# Design review: a helical minibinder against HypA

A histidine next to the N-terminal methionine marks one end of this site on HypA, a hydrogenase maturation factor from Actinomycetes. From there the site runs across hydrophobic helical surfaces bordered by acidic side chains. An 81-residue minibinder meets it with its second and third helices. All structures and effects of sequence changes here are computed predictions, not measurements.

Target sequence: MHELSLCEAIAGLVKTHAEGRHVEVVRVRIGALRQVVPDSLSFCWMLVRDAEDMPDAELELECVTAAVRCRACRRQSEITSAWSIWCPQCDSPDVEVMRGNEFLVTSLDVS

Starting binder: GLNMPEAARLIARIRELVGKIRVIGQNPALNKEEFLDESDKHQQEFKDTVKRLLVVGGENADVNRAITEQTRALIEILRNA

The two are predicted to dock like this:
């Protein structure tokens, strides 16, 4: 997992959209399948925001659940663990991922 | 407390890790995804080493300056890769 690289990418987007204004909050949506450790991302953000001269910019994370569709039993199911990518109803590993790969900046608070 | 011999060793290590990542980033045969894959282990070790340095160095100004300088250098490499 590339938490420092993700934070660098976030910082670039933030600088572009903030246009020199003071950044208060950065909101990021993360799908459960991205395998991001929230505490690790927050630590990396602390380093990156200081290096990019945004020391007041707080990171807020929204985690969203993953969903799969089973090719064996044809049912769609939510999965609550990023490493349990299988049909919870029939235990088939033959599933299609319907959501859970999200990683994006959803909003900024600036002043 | 501050343990200056250990802090100096950890500062030297983060400088070394940034150097390794820079060399990977200078390889013209690698695209961005390949660069990230090749440097991933070094980036993870950088993170872990900074965590330890903060424990050892506490709120020492020289330690924090070194962390900021090396983080800035690493960000520049990642941006330009």
């Amino acid at each position: 997992m590339h938490e420092l690289s993700l934070c660098e990418a976030i910082a670039g987007l933030v600088k572009t959209h903030a246009e020199g204004r003071h950044v208060e909050v950065v909101r990021v949506r993360i799908g459960a399948l991205r395998q991001v450790v929230p505490d690790s991302l927050s630590f990396c953000w602390m380093l990156v925001r200081d290096a990019e001269d945004m020391p007041d910019a707080e990171l807020e994370l929204e985690c969203v659940t993953a969903a799969v569709r089973c090719r064996a039993c044809r049912r769609q199911s939510e999965i609550t663990s990023a490493w349990s990518i299988w049909c919870p109803q029939c235990d088939s590993p033959d599933v299609e991922v319907m959501r859970g790969n999200e990683f994006l900046v959803t909003s900024l608070d600036v002043s | 407390g501050l343990n200056m011999p250990e802090a100096a060793r950890l500062i030297a290590r983060i400088r070394e890790l940034v150097g390794k990542i820079r060399v990977i980033g200078q390889n013209p045969a690698l695209n961005k995804e390949e660069f990230l894959d090749e440097s991933d282990k070094h980036q993870q070790e950088f993170k872990d080493t900074v965590k330890r340095l903060l424990v050892v160095g506490g709120e020492n100004a020289d330690v924090n300056r070194a962390i900021t300088e090396q983080t800035r250098a690493l960000i520049e490499i990642l941006r330009n890769a």

Each variant is compared with the parent sequence, meaning the best design up to that point. Substitutions always refer to the binder.

## The polar borders

Arg72Lys/Arg79Pro changes two arginines on helix 3. Arg72 rests against target Ala51, hydrogen bonds to its backbone and forms a salt bridge with target Asp53, while Arg79 pairs with target Glu52. Together the substitutions make predicted binding much weaker, and the binder can no longer be placed reliably. Proline removes a charge and may distort the helix, and lysine offers fewer hydrogen bonds than arginine, but their effects cannot be separated.

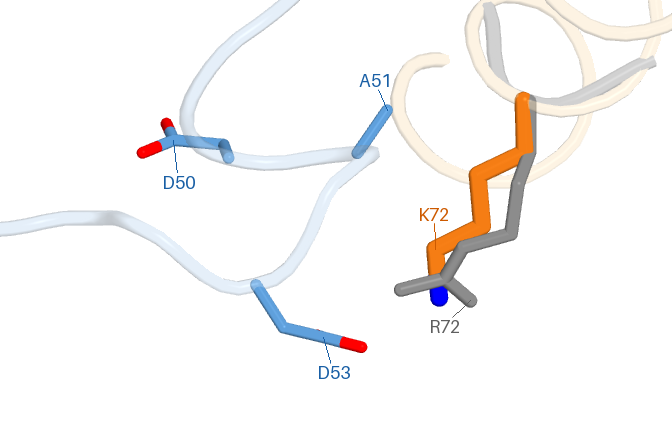
Arg72Lys laid onto the parent's pose, with the old side chain in gray, the new one in orange, and target Asp50, Ala51 and Asp53 in blue. In every panel, a dashed line is a polar contact in that particular model; a bond that most other predictions lack is treated as absent in the text.

Asp40Ala replaces a helix 2 aspartate that lies against target His2 and hydrogen bonds to it. Checked in silico, it looks like a large downgrade, with no dependable bound structure. Alanine's methyl group cannot accept a hydrogen bond, so a polar anchor at the target's N-terminus is probably lost.

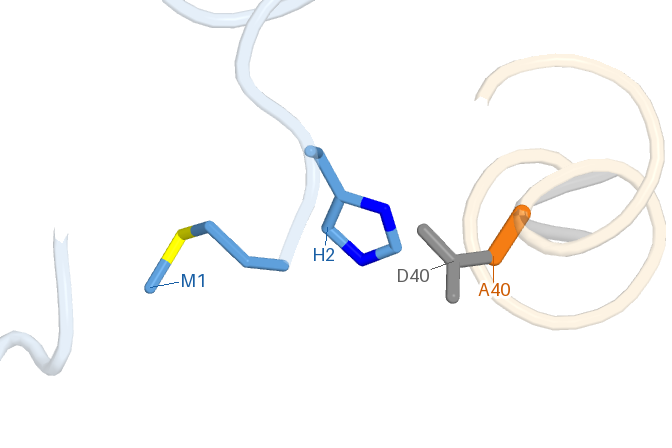
Asp40Ala laid onto the parent's pose beside target Met1 and His2.

## The center, around target Leu4 and Val48

Phe46Lys changes a helix 2 residue whose ring contacts target Leu4. The variant is expected to lose much of its affinity, and its position on the target becomes uncertain. The likely cost is placing a charge in hydrophobic surroundings, which could also disturb the binder's own fold.

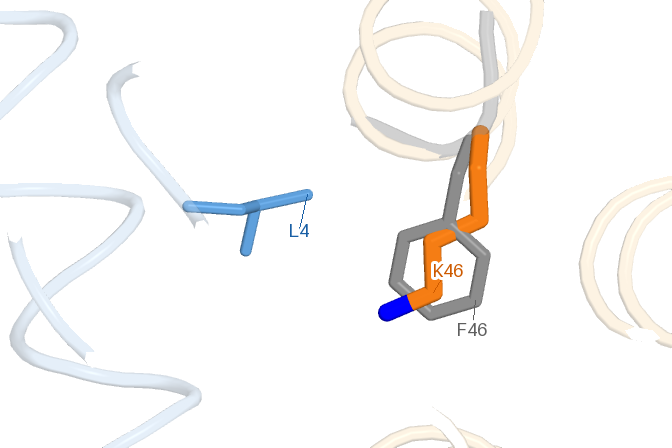
Phe46Lys superimposed on the parent's pose next to target Leu4.

Ile75Lys alters a helix 3 residue that sits against target Val48 and Glu52. It makes modelled binding far weaker, and no clear binding mode emerges. Lysine could in principle pair with the glutamate, but nonpolar contact with the valine appears to matter more.

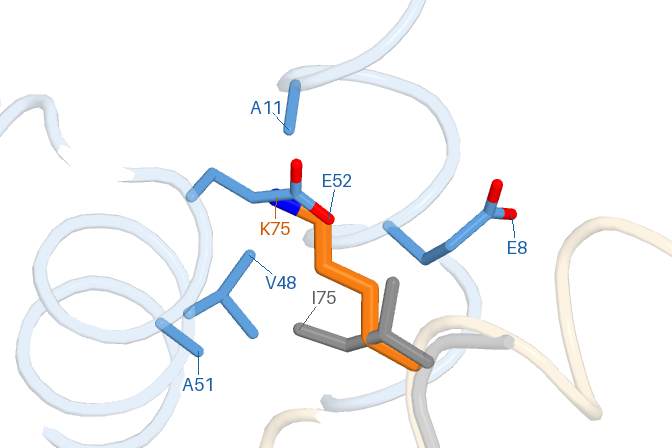
Ile75Lys laid onto the parent's pose among target Glu8, Ala11, Val48, Ala51 and Glu52.

Leu78Ile, near the end of helix 3, exchanges a leucine touching target Leu4 for its isomer. In silico, this looks like an upgrade. Ile78 keeps that contact and also reaches target Ser5, suggesting that branching closer to the backbone fits the start of the target's helix better. Leu78Ile joins the parent sequence.

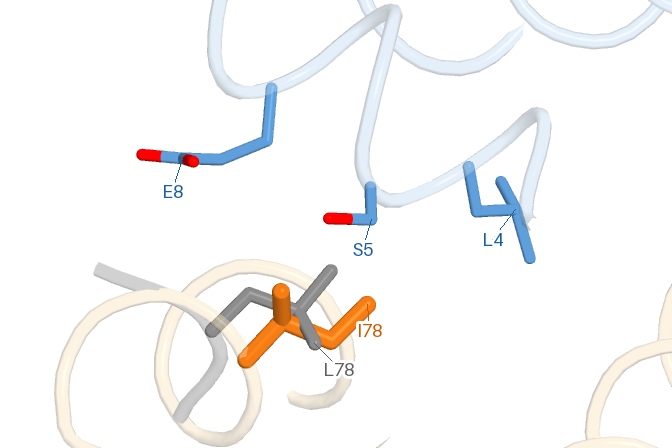
Leu78Ile beside target Leu4, Ser5 and Glu8.

## Helix 3 and the target's N-terminus

Thr68Val/Ile75Met changes two helix 3 residues. Thr68 only grazes target Asp50 and Ala51, while Ile75 now lies against target Glu8 and Val48. The variant is predicted to lose a great deal of affinity and has no well-defined placement. Flexible methionine may fill the space less firmly than isoleucine, although this pair alone cannot show which change is responsible.

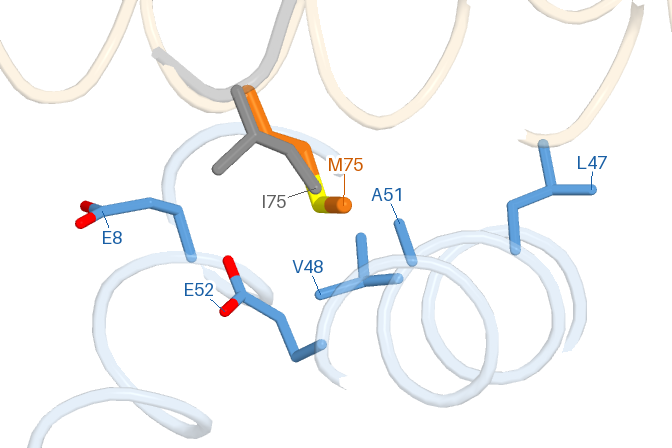
Ile75Met laid onto the parent's pose among target Glu8, Leu47, Val48, Ala51 and Glu52.

Leu36Ile/Thr68Ile replaces the same threonine along with a helix 2 leucine that contacts target His2 and Ser5. The pair makes computed binding much weaker, leaving no trustworthy contacts to inspect. A changed shape at the N-terminus or extra bulk near target Asp50 could each contribute.

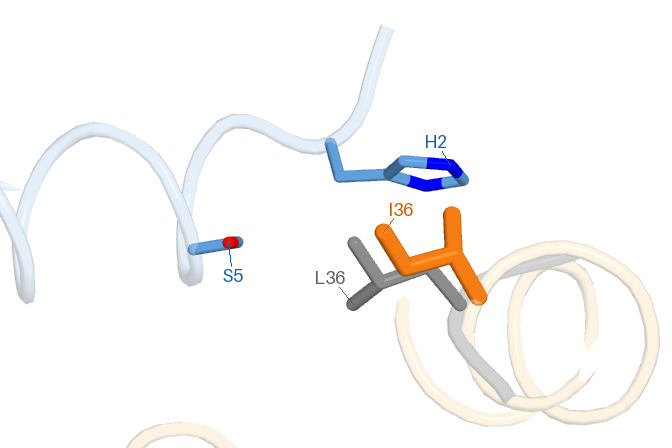
Leu36Ile superimposed on the parent's pose beside target His2 and Ser5.

Asp40Pro/Thr68Ile again changes the lightly engaged Thr68, this time with the aspartate that hydrogen bonds to target His2. Checked computationally, it looks like a severe downgrade, and the complex is poorly defined. Proline removes the carboxylate, as alanine does, and may also kink helix 2. That could be enough to explain the result, but a cost from Thr68Ile remains possible.

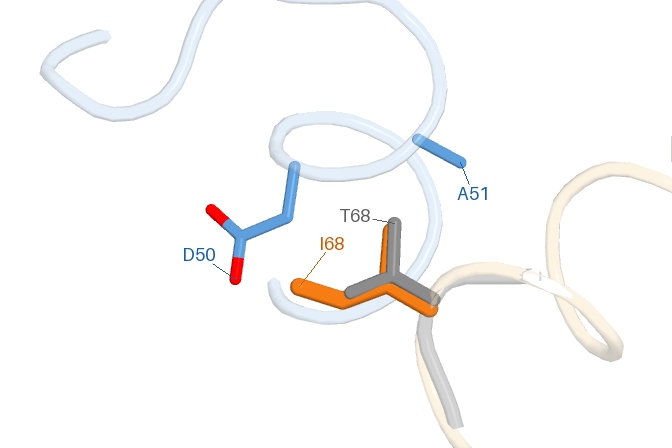
Thr68Ile laid onto the parent's pose near target Asp50 and Ala51.

Arg79His replaces an arginine that, in this parent, forms salt bridges with target Glu8 and Glu52. The variant is expected to lose affinity sharply, and its bound orientation is unresolved. Histidine is shorter and mostly uncharged at neutral pH, so it probably cannot bridge the glutamates.

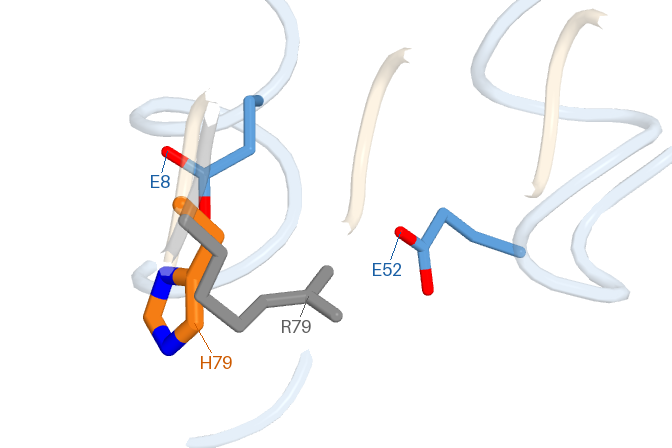
Arg79His laid onto the parent's pose with target Glu8 and Glu52.

Ile75Val shortens by one carbon the side chain resting on target Glu8 and Val48. It makes predicted binding far weaker, with no reliable model of the complex. Since valine is also hydrophobic and branched, the result suggests that this position needs reach as well as nonpolar character.

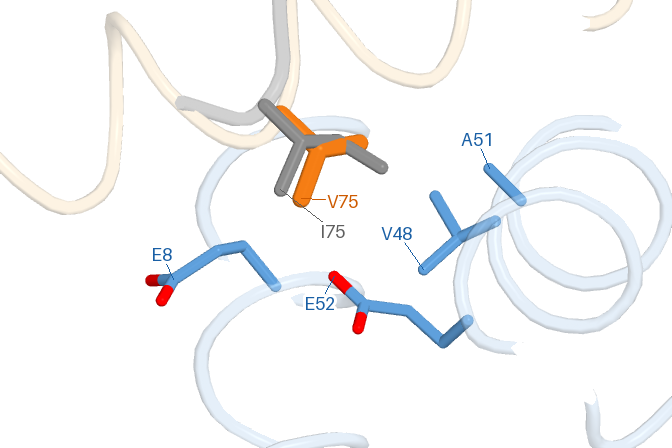
Ile75Val superimposed on the parent's pose among target Glu8, Val48, Ala51 and Glu52.

## The middle of helix 2

Lys47Leu replaces a lysine that forms a salt bridge with target Glu3, hydrogen bonds to target Ser40 and lies along target Phe43 and Cys44. In silico, it looks like an upgrade. The new leucine contacts target Leu4 and Phe43, and binder Gln43 and Leu74 now meet target Leu4 too. A more continuous hydrophobic patch seems to outweigh the lost polar bonds, perhaps because those only partly repay the cost of stripping water from a lysine. Lys47Leu is carried forward with Leu78Ile.

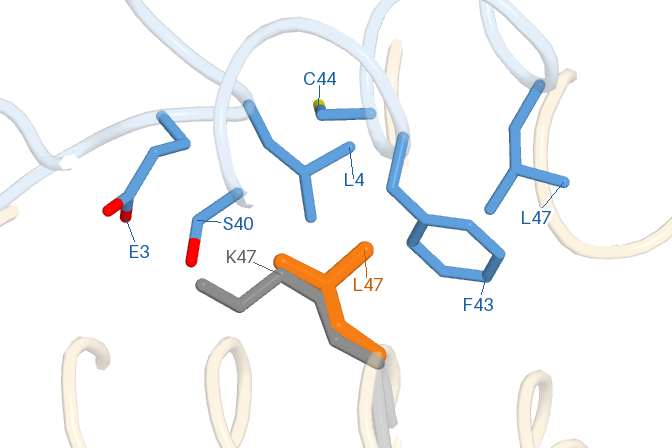
Binder Lys47Leu among target Glu3, Leu4, Ser40, Phe43, Cys44 and Leu47.

## The acidic rim and the adjoining leucines

Arg79Tyr puts an aromatic ring in place of the arginine paired with target Glu8 and Glu52. The variant is predicted to lose affinity. Tyr79 leans on target Glu8 but forms no salt bridge. Together with the histidine result, this points to a need for a long, positively charged side chain.

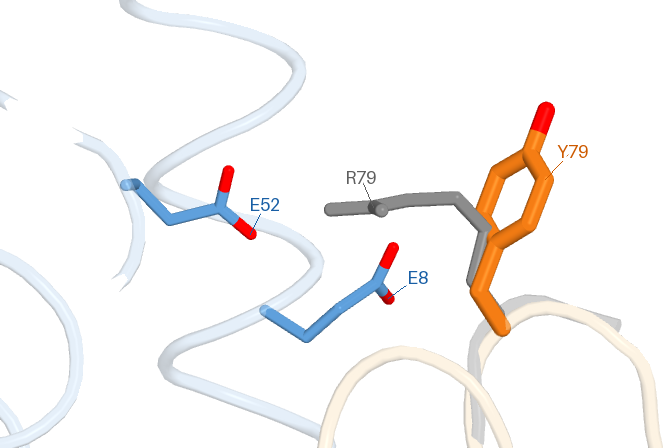
Arg79Tyr beside target Glu8 and Glu52.

Thr68Val, now alone, swaps a hydroxyl for a methyl at the fringe of target Asp50 and Ala51. It leaves modelled binding about the same and is not kept. Valine brushes those residues just as lightly. This makes methionine the likelier cause of the Thr68Val/Ile75Met result, though the parent sequence has changed since.

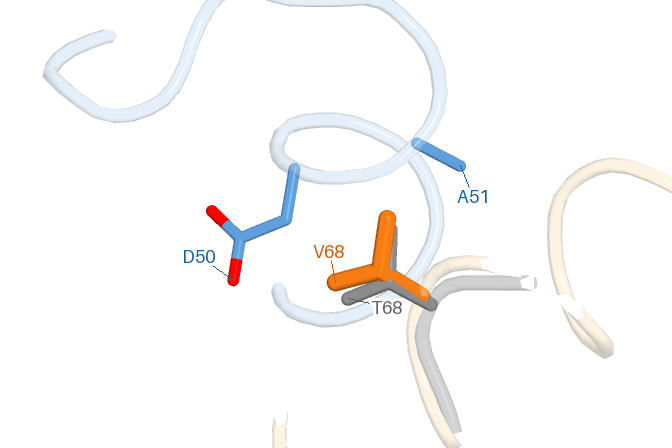
Thr68Val near target Asp50 and Ala51.

Phe46Trp enlarges a ring that has only glancing contact with target Leu4 in the current parent. Checked in silico, it looks like a wash, and Phe46 stays. Tryptophan settles against target Leu4 and Leu47, but the added contact brings no evident benefit. The position appears to accept either aromatic ring, in contrast to lysine.

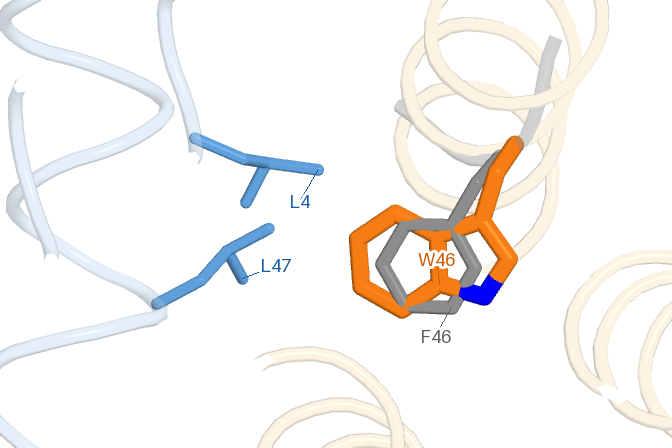
Phe46Trp beside target Leu4 and Leu47.

Asn64Arg/Ile75Leu changes a helix 3 asparagine with no consistent target contact and the isoleucine against target Glu8 and Val48. The variant is expected to gain affinity. Arg64 forms a salt bridge with target Asp50, while Leu75 retains the isoleucine's partners and adds target Glu52. Either the charge pair or the reshaped packing could account for the gain, and neither is tested alone. Both enter the parent sequence.

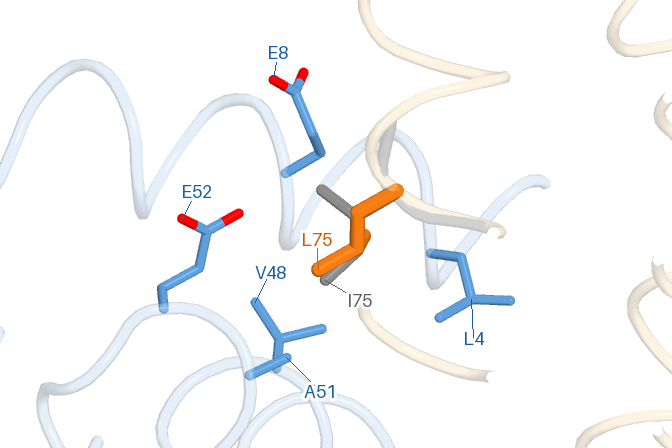
Ile75Leu among target Leu4, Glu8, Val48, Ala51 and Glu52.

## The target's N-terminal segment and Phe43

Ile78Asn places a small amide where isoleucine contacts target Leu4 and Ser5. It makes predicted binding weaker. Asn78 only skims target Leu4 and Glu8. Binder Leu36 loses touch with target His2 and Ser5, and binder Asp37 loses its hydrogen bond to that histidine. Meanwhile, binder Gln44 and Leu47 reach target Met1, and the latter also meets target Cys44. Asparagine is probably too short and polar to cover target Leu4.

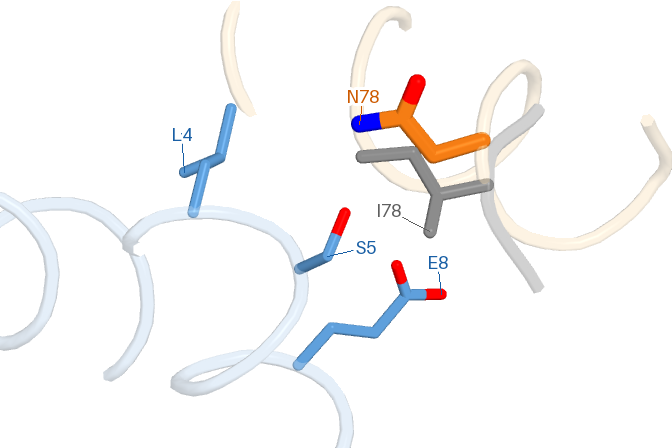
Ile78Asn beside target Leu4, Ser5 and Glu8.

Lys51Tyr replaces a helix 2 lysine lying against target Phe43. Computationally it looks like an even trade, and it is not adopted. Tyrosine touches the same ring, and binder Leu47 picks up target Cys44. The lysine's hydrocarbon stem may already supply the contact this position needs.

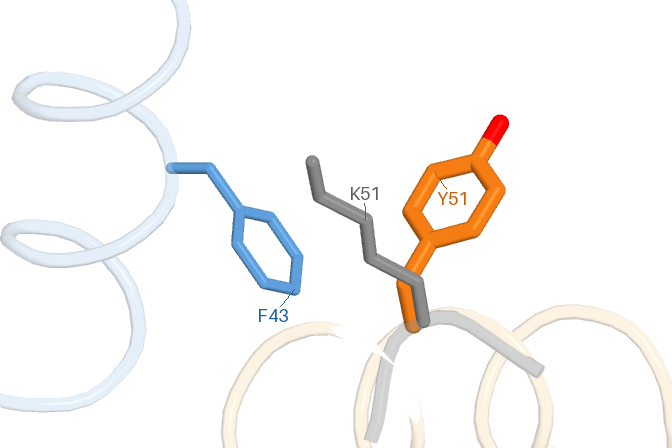
Lys51Tyr next to target Phe43.

Ile78Arg brings a long, charged side chain to the position touching target Leu4 and Ser5. The variant is predicted to keep roughly the parent's affinity, so Ile78 remains. Arg78 lies along target Leu4 and Glu8, hydrogen bonds to target Ser5 and forms a salt bridge with the glutamate, while binder Leu47 gains target Cys44. Binder Leu36 and Asp37 lose the same contacts as with asparagine, but here the new bonds and the retained cover over target Leu4 plausibly compensate.

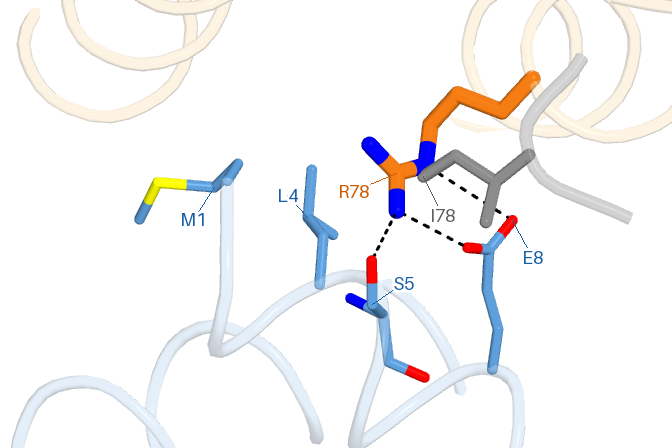
Ile78Arg among target Met1, Leu4, Ser5 and Glu8.

Leu36Tyr/Lys51Leu changes two distant points on helix 2, where Leu36 meets target His2 and Ser5 and Lys51 meets target Phe43. The pair makes computed binding weaker. Both new side chains keep those partners, but binder Asp37 no longer hydrogen bonds to target His2. The bulkier tyrosine may shift the histidine, though a contribution from Lys51Leu cannot be excluded.

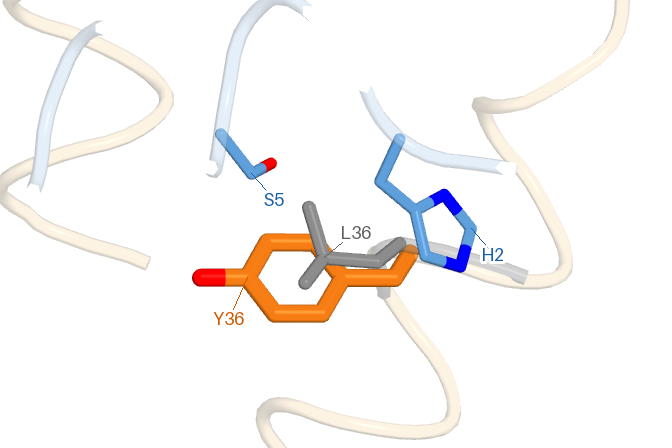
Leu36Tyr beside target His2 and Ser5.

## The interface as a whole

The best design is Lys47Leu/Asn64Arg/Ile75Leu/Leu78Ile, with a confidently modelled interface and far stronger predicted binding than the start.

Final binder: GLNMPEAARLIARIRELVGKIRVIGQNPALNKEEFLDESDKHQQEFLDTVKRLLVVGGENADVRRAITEQTRALLEIIRNA

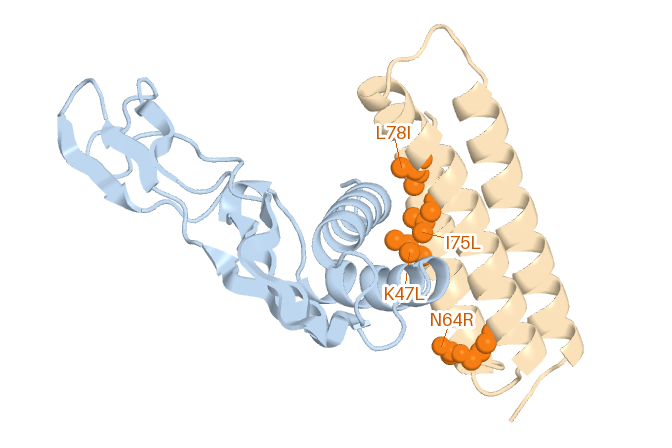
The final complex, with the target in pale blue, the binder in pale orange, and side chains that differ from the start as orange spheres.

The predictions favor a continuous hydrophobic center. Binder Leu47, Leu74 and Ile78, joined by Gln43, surround target Leu4, while binder Leu47, Val50, Lys51 and Leu54 cover target Phe43. Binder Thr71 rests on target Leu47 and Ala51, and position 75 suits leucine or isoleucine against target Val48. There is some latitude on the binder, since tryptophan at 46, tyrosine at 51, valine at 68 and arginine at 78 each make little predicted difference.

Around that center, the predictions favor matched polar groups. Binder Asp37 and Asp40 hydrogen bond to target His2 and the Met1 backbone respectively, with binder Leu36 alongside. On helix 3, Arg64 pairs with target Asp50, Arg72 with target Asp53, and Arg79 with target Glu8 and Glu52, although only Arg79 is varied by itself.

The predictions disfavor lysine at binder positions 46 and 75, short side chains such as valine at 75 or asparagine at 78, and the loss of Asp40 or Arg79. Methionine at 75 and prolines in the contacting helices also look best avoided, though that evidence comes only from paired substitutions.